Scientist: The binder covers an arginine-rich stretch of loops and neighboring helices on a putative partitioning-associated protein from Gammaproteobacteria, possibly just one domain of it.

The target is: MITDIDSIGIVTPVAFKEMLATGNVESASIQVSEKGLIIVLQLGASTRILGRSRGGARCFHSVDGAASVLLQHGIYQFNVDVEGWLPRTLTRNKGRSLLGKASDDL

The starting minibinder, 92 residues long, is: SELEEKIKKLEALAEKILADPNPSKAKYDEAEDLYDEIVSYFFEDFDFEGVKLSDEDFKLRQKVRELYYDGEPSAEEIATNARFFLRILRAQ

The two are predicted to dock like this:
Amino acid sequence: MITDIDSIGIVTPVAFKEMLATGNVESASIQVSEKGLIIVLQLGASTRILGRSRGGARCFHSVDGAASVLLQHGIYQFNVDVEGWLPRTLTRNKGRSLLGKASDDL
Amino acid sequence: SELEEKIKKLEALAEKILADPNPSKAKYDEAEDLYDEIVSYFFEDFDFEGVKLSDEDFKLRQKVRELYYDGEPSAEEIATNARFFLRILRAQ
């Protein structure tokens, strides 16, 4: 789990697409942070977190959500390192309704 | 419902951003994060088979998907999409 997300640089969506287009995305992984799931990218010699144009890391609420972004951008092979993450399928069944999820923060 | 309350909160956040001449990055971050959570629910867990979409709502669903992949909705888009999600939730 990444516990110091702010110490790792981000890549904006535009810069990410440019790095993809030039063949500079070496690998990708989905990892757990204190704020949620994140996409970690090896961009040449540097490690970056997929972020937002306004700054900060983009956090995902499911492995499928993060994976779908990678798949849509043509990245079909990536690692998933989600020790300690509780996926929605394991937590959703505890309440069986959306009403029972009031305290589940994003 | 909790989901309905989250969507209403999202709409309110977006409207506050639109009304603010100098909205803070923190308020945008809060709105975008909540938006992504709600979108992930509707594209991963919600059963659209029981909901008939108007042509306008079908196009809006497609745009919501595009914004999720490319990741930068405006506050106006967030508000519009929050209203869309409320319509969908209430139609089932």

How do they meet?

Colleague: The binder's second helix lays acidic side chains along the target's R52, R54, R58 and R88. Its third helix and the following loop reach the target's F60, V69 and K17. All structures and effects on binding here are computed predictions, not measurements. Each step makes replacements in the binder and is compared with the template, the best design so far.

Scientist: Take S40→Y. In the second helix, S40 hydrogen-bonds to the target's R88.

Colleague: That comes out behind in the prediction. Tyrosine hydrogen-bonds to the target's S62 and rests against D64 and G65, but the bond to R88 goes, as does the salt bridge from the binder's E44 to R88. The ring may crowd that polar cluster.

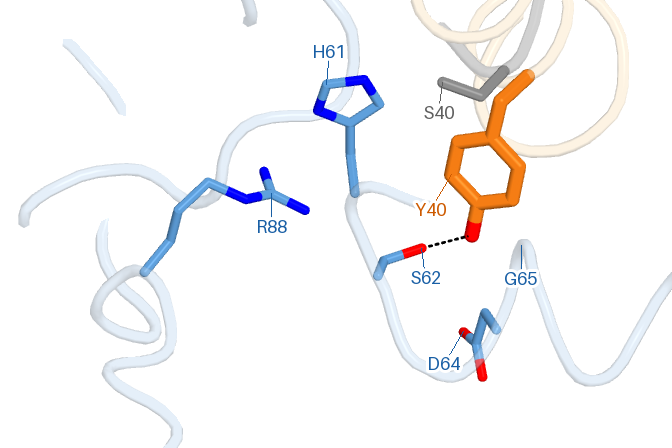
S40→Y near the target's S62, D64, G65 and R88, with the old side chain gray, the new one orange and target residues blue. Here and below, any dashes link polar atoms that lie close in one sampled model; a bond that most other predictions lack is treated as absent in the text.

Scientist: What about E32→F + E72→R? E32 pairs with the target's R52 and R54, while E72, in a loop, touches P13 and hydrogen-bonds to S53.

Colleague: It is predicted to bind far worse, with no reliable placement on the target. Removing acids and adding a positive charge beside arginines is a plausible cause, though the replacements can't be judged separately.

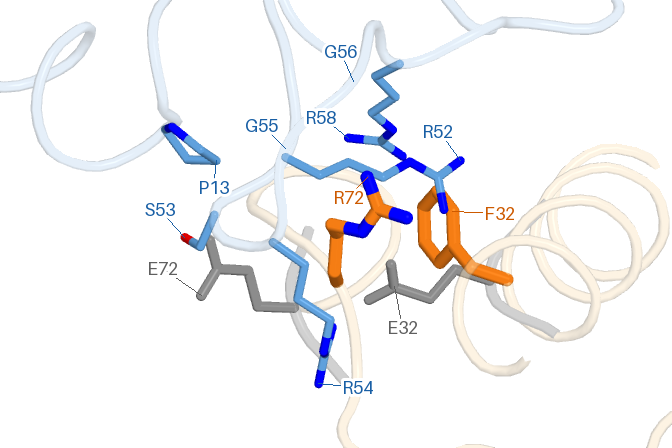
E32→F + E72→R, overlaid on the template's pose, near the target's P13, R52, S53 and R54.

Scientist: And D33→A + L34→E + E44→Q? D33 forms a salt bridge with the target's R52, and L34 has no lasting contact. E44 pairs with R88 and hydrogen-bonds to S62 and the G65 backbone.

Colleague: The variant falls far behind in the prediction, and its position is uncertain. Neither alanine nor glutamine can form a salt bridge, and a charge replacing leucine might also disturb the binder's fold.

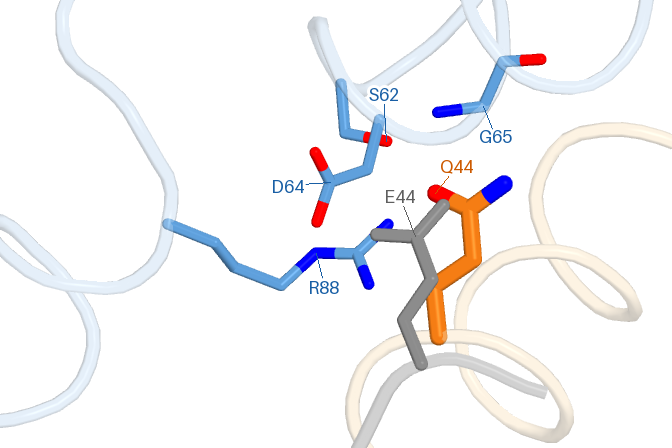
E44→Q, overlaid on the template's pose, beside the target's S62, D64, G65 and R88.

Scientist: How does E2→F + K6→V + E32→Y fare? In the first helix, E2 only grazes the target's L98 and K101, and K6 makes no regular contact. E32 holds R52 and R54.

Colleague: Predicted binding is much worse, and no dependable arrangement emerges. Losing the acid at 32 is a natural suspect, but the first-helix replacements could contribute.

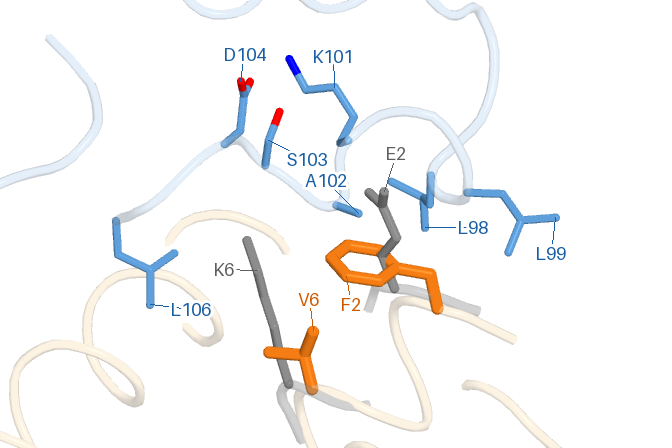
E2→F and K6→V, overlaid on the template's pose, near the target's L98, K101 and L106.

Scientist: Consider E37→R + S40→I + Y41→E, all in the second helix. E37 lies against the target's H61, S40 bonds to R88, and Y41 just brushes R88.

Colleague: These come out far behind in the prediction, without a trustworthy pose. Arginine brings positive charge toward a basic surface and isoleucine lacks serine's hydroxyl, so either might be responsible, as might the lost ring at 41.

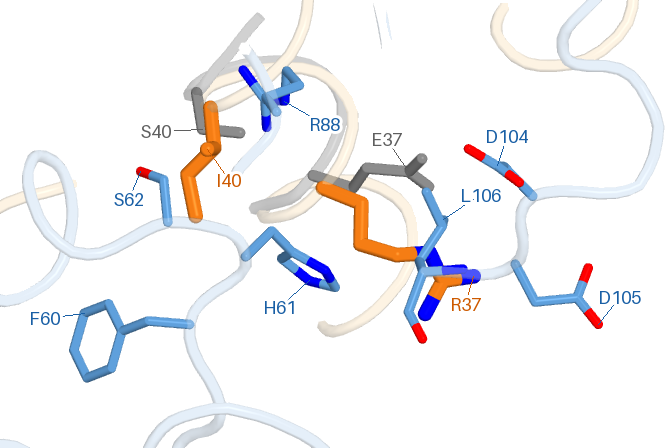
E37→R and S40→I, overlaid on the template's pose, near the target's F60, H61, S62 and R88.

Scientist: What does Y68→W do? This third-helix tyrosine sits against the target's F60, G65 and V69. Its backbone bonds to R58, and it also hydrogen-bonds to the G65 backbone.

Colleague: The prediction is about level, so the template stays. Tryptophan keeps the packing and the R58 bond, and trades the G65 bond for one to the target's S68. The binder's E72 loses its P13 contact and a bond to S53. The site seems to accept a larger ring without rewarding it.

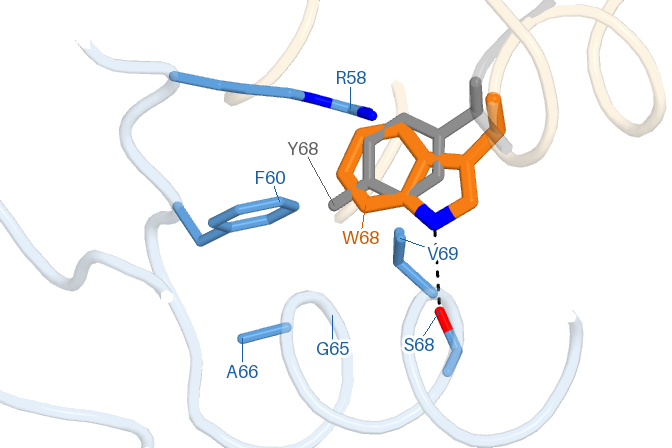
Y68→W among the target's R58, F60, G65, S68 and V69.

Scientist: And R61→K? The binder's R61, in the third helix, has no consistent contact with the target.

Colleague: It is predicted to bind better and becomes the template. Lysine makes no consistent contact either, and the binder's Y68 loses its bond to the target's G65 backbone. The contacts don't explain the gain.

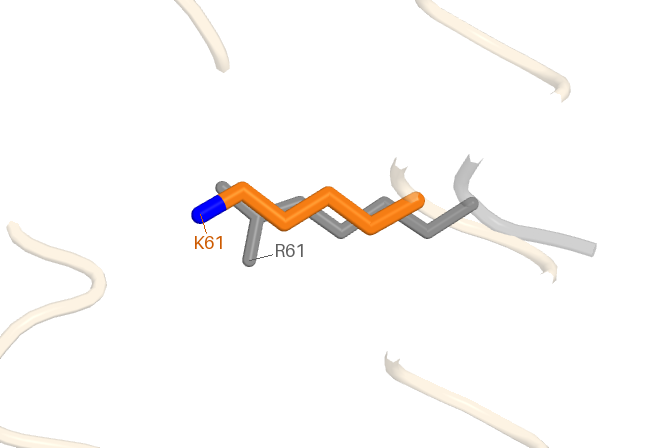
R61→K, with no target residue close enough to be drawn.

Scientist: What happens with D36→Q + S40→D? D36 bridges the target's R52 and R58, and S40 bonds to R88.

Colleague: The pair lands far behind in the prediction, with no convincing docked position. Glutamine gives up the charge between those arginines, and an acid one helical turn away apparently can't compensate. Aspartate at 40 could also be unfavorable itself.

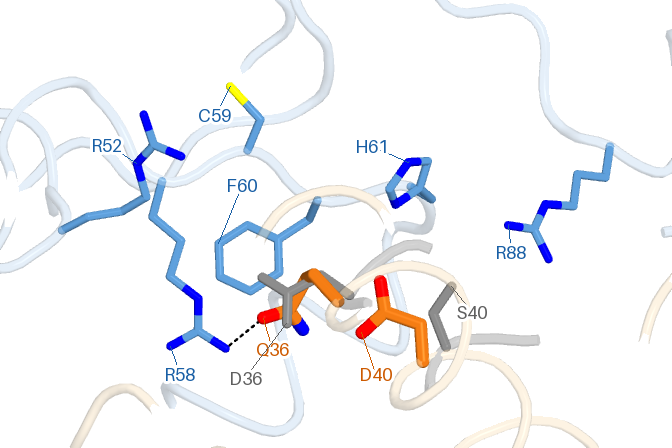
D36→Q + S40→D, overlaid on the template's pose, near the target's R52, R58, H61 and R88.

Scientist: Take E32→N + D45→E + Y68→F. In this template E32 pairs with the target's R52, and D45, in the second helix, with R88 and R92. Y68 contacts R58, F60, G65 and V69.

Colleague: This is predicted to bind far worse. The binder shifts, leaving N32 against the target's R54 with no salt bridge. E45 still pairs with R92 and hydrogen-bonds to H61 and R88, while F68 keeps only R58 and F60. The binder's D36 also lets go of R58. Weaker anchoring along the arginine loop may explain it, but no replacement is isolated.

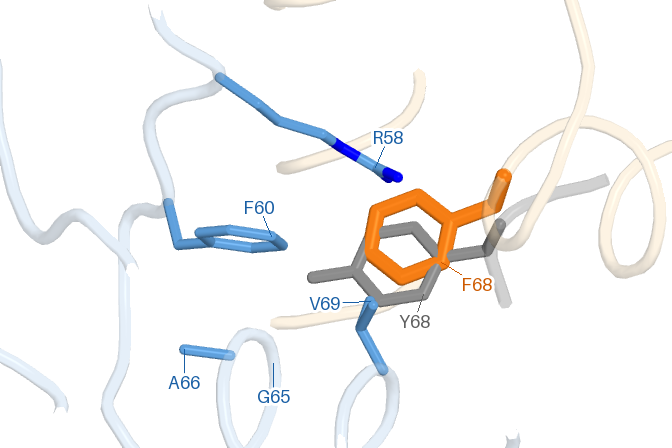
Y68→F near the target's R58, F60, G65 and V69.

Scientist: What of Y28→W + S40→E + Y69→L? Y28, in the second helix, leans on the target's R54, and S40 bonds to R88. Y69, in the third, covers the target's S68, V69 and Q72.

Colleague: Together they come out ahead in the prediction and carry forward. W28 and L69 keep their predecessors' partners, while E40 lies against the target's H61 and hydrogen-bonds to its side chain and backbone. The binder's D33 bonds to H61 too, and Y68 regains its G65 bond, though a few other contacts go. Glutamate's reach may help, but the credit belongs to the set.

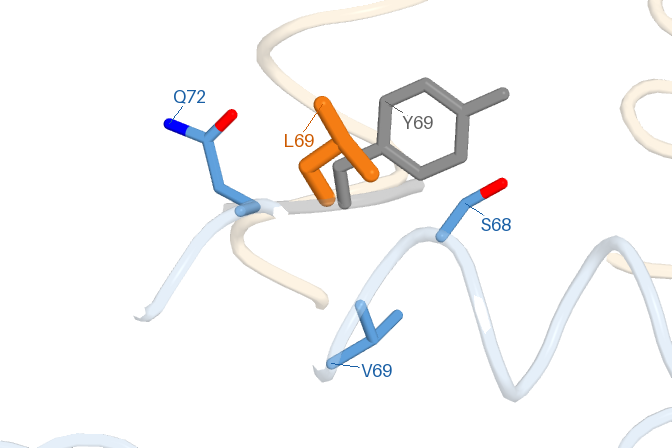
Y69→L against the target's S68, V69 and Q72.

Scientist: And L34→F + D45→E? L34 makes no stable contact with the target, and D45 now pairs with just R88.

Colleague: Predicted binding is better, so both enter the template. F34 stays out of the interface, while E45 runs along the target's R88 and forms a salt bridge with R92. The binder's D70 gains a hydrogen bond to the target's H73. The longer acid may suit these arginines, or phenylalanine may act through the fold. D45→E also appeared in a variant that fell far behind, so its company seems to matter.

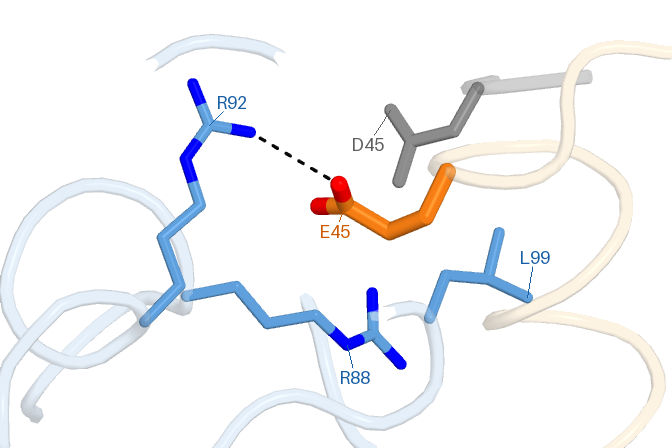
D45→E near the target's R88, R92 and L99.

Scientist: How about L89→Y? L89 sits in the fourth helix, without a persistent target contact.

Colleague: The prediction is essentially unchanged, and the template keeps leucine. Tyrosine finds no lasting partner either, which is probably why it matters little.

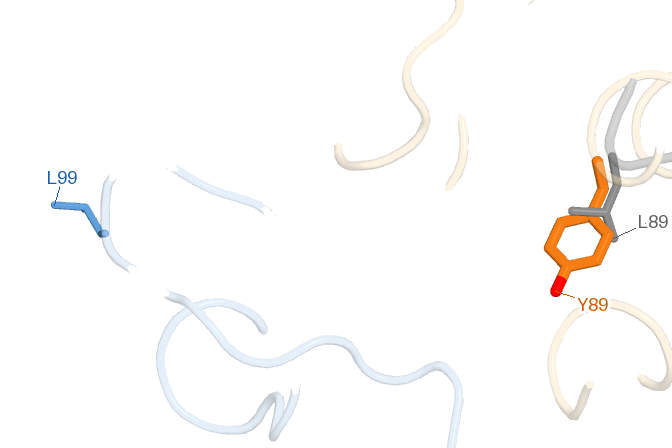
L89→Y, with the target's L99 nearby.

Scientist: Consider E32→Q + E45→G. E32 rests on the target's R52 and pairs with R54, and E45 rests on R88 and pairs with R92.

Colleague: That drops far behind in the prediction. The binder moves, Q32 touches R52 and bonds to it through its own backbone, and G45 loses hold of the target. Both positions give up their salt bridges, a likely cause, and glycine may also loosen the helix.

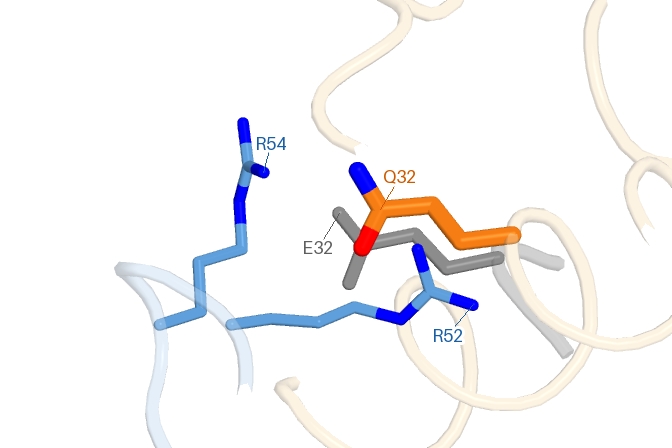
E32→Q beside the target's R52 and R54.

Scientist: What about L3→N + P73→D? L3, in the first helix, skims the target's L99, and P73, in the loop after the third, skims R54.

Colleague: The variant is predicted to bind much worse. N3 has no regular contact, and D73 still only skims R54. The pose changes, separating the binder's D36 from the target's R58 and Y68 from F60. Leucine and proline may be supporting the binder's shape.

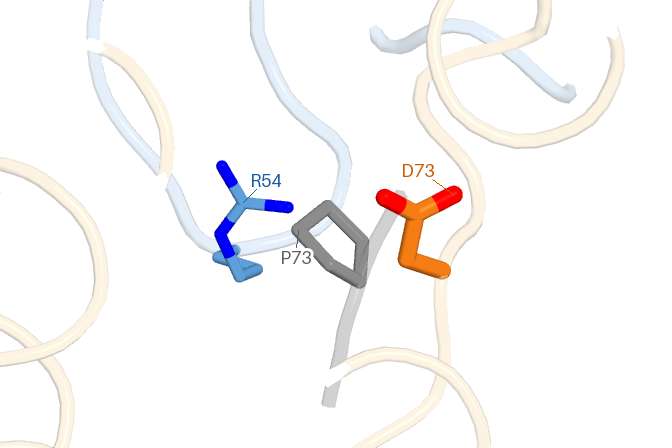
P73→D near the target's R54.

Scientist: And E45→V alone, where glutamate contacts the target's R88 and R92?

Colleague: It comes out behind in the prediction. Valine still touches R88 but cannot form the R92 salt bridge. The binder shifts, and its D70 leaves the target's H73. This suggests that packing alone doesn't substitute for the charge.

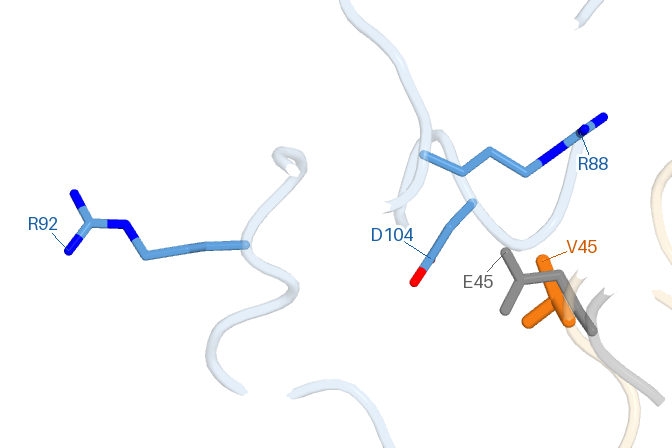
E45→V near the target's R88, R92 and D104.

Scientist: What does E40→M do? E40 lies against the target's F60 and H61, hydrogen-bonding to the histidine's side chain and backbone.

Colleague: Predicted binding becomes far worse. The binder is displaced, and methionine touches the target's G65 instead, with the H61 bonds gone. Its length is similar to glutamate's, so the carboxylate is probably what counts.

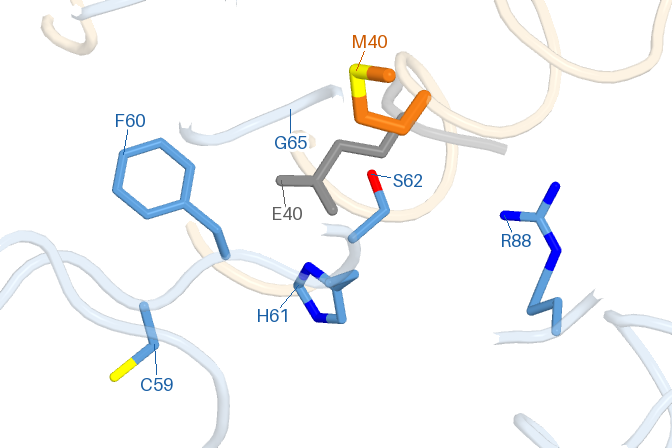
E40→M near the target's F60, H61, S62 and G65.

Scientist: Take E37→S + F46→Y. E37 lies on the target's H61, and F46, in the loop after the second helix, has no enduring contact.

Colleague: They are predicted to bind worse. S37 touches the target's H61 and L99, Y46 stays clear, and the binder's D70 loses H73, although new contacts appear elsewhere. Less negative charge may matter, but the contacts give no clear explanation.

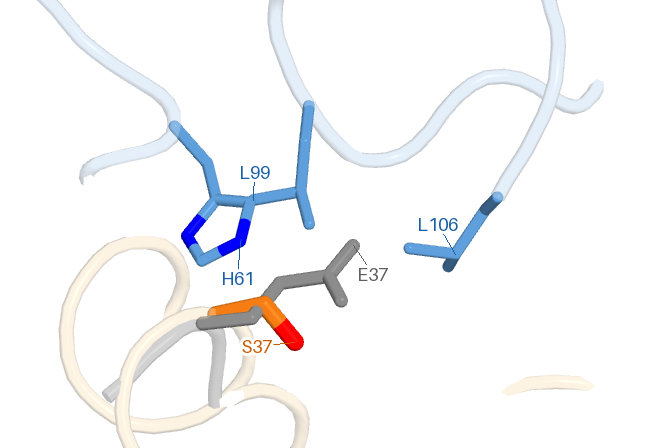
E37→S near the target's H61, L99 and L106.

Scientist: Which design is best overall?

Colleague: The template carrying Y28→W + L34→F + S40→E + D45→E + R61→K + Y69→L. It is predicted to bind far better than the start, with a confidently modelled interface.

Its sequence is: SELEEKIKKLEALAEKILADPNPSKAKWDEAEDFYDEIVEYFFEEFDFEGVKLSDEDFKLKQKVRELYLDGEPSAEEIATNARFFLRILRAQ

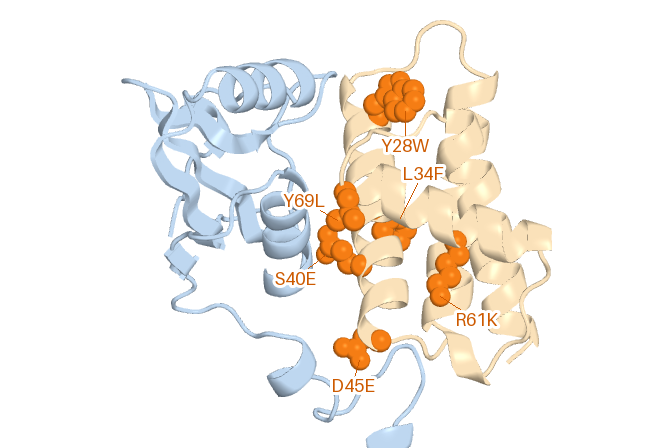
The whole final complex, with the target pale blue, the binder pale orange and side chains that differ from the start as orange spheres.

Scientist: So what does this target want from a binder?

Colleague: The predictions favor an acidic helix face. The clearest evidence is for the binder's E40, bonding to the target's H61, and E45, pairing with R92. The binder's E32, D33, D36 and E44 meet the target's R52, R54, R58 and R88, though these acids were only replaced in combinations.

Around them, the favored design has tryptophan at binder position 28 against the target's R54, and leucine at 69 against S68 and Q72. Tyrosine or tryptophan serves at 68, against the target's F60. In the binder's loop, D70 meets the target's K17 and H73, and E72 bonds to S53.

The predictions argue against neutralizing or reversing the acids, putting tyrosine or methionine at 40, and assuming that residues with little target contact, such as the binder's L3 and P73, are free to change.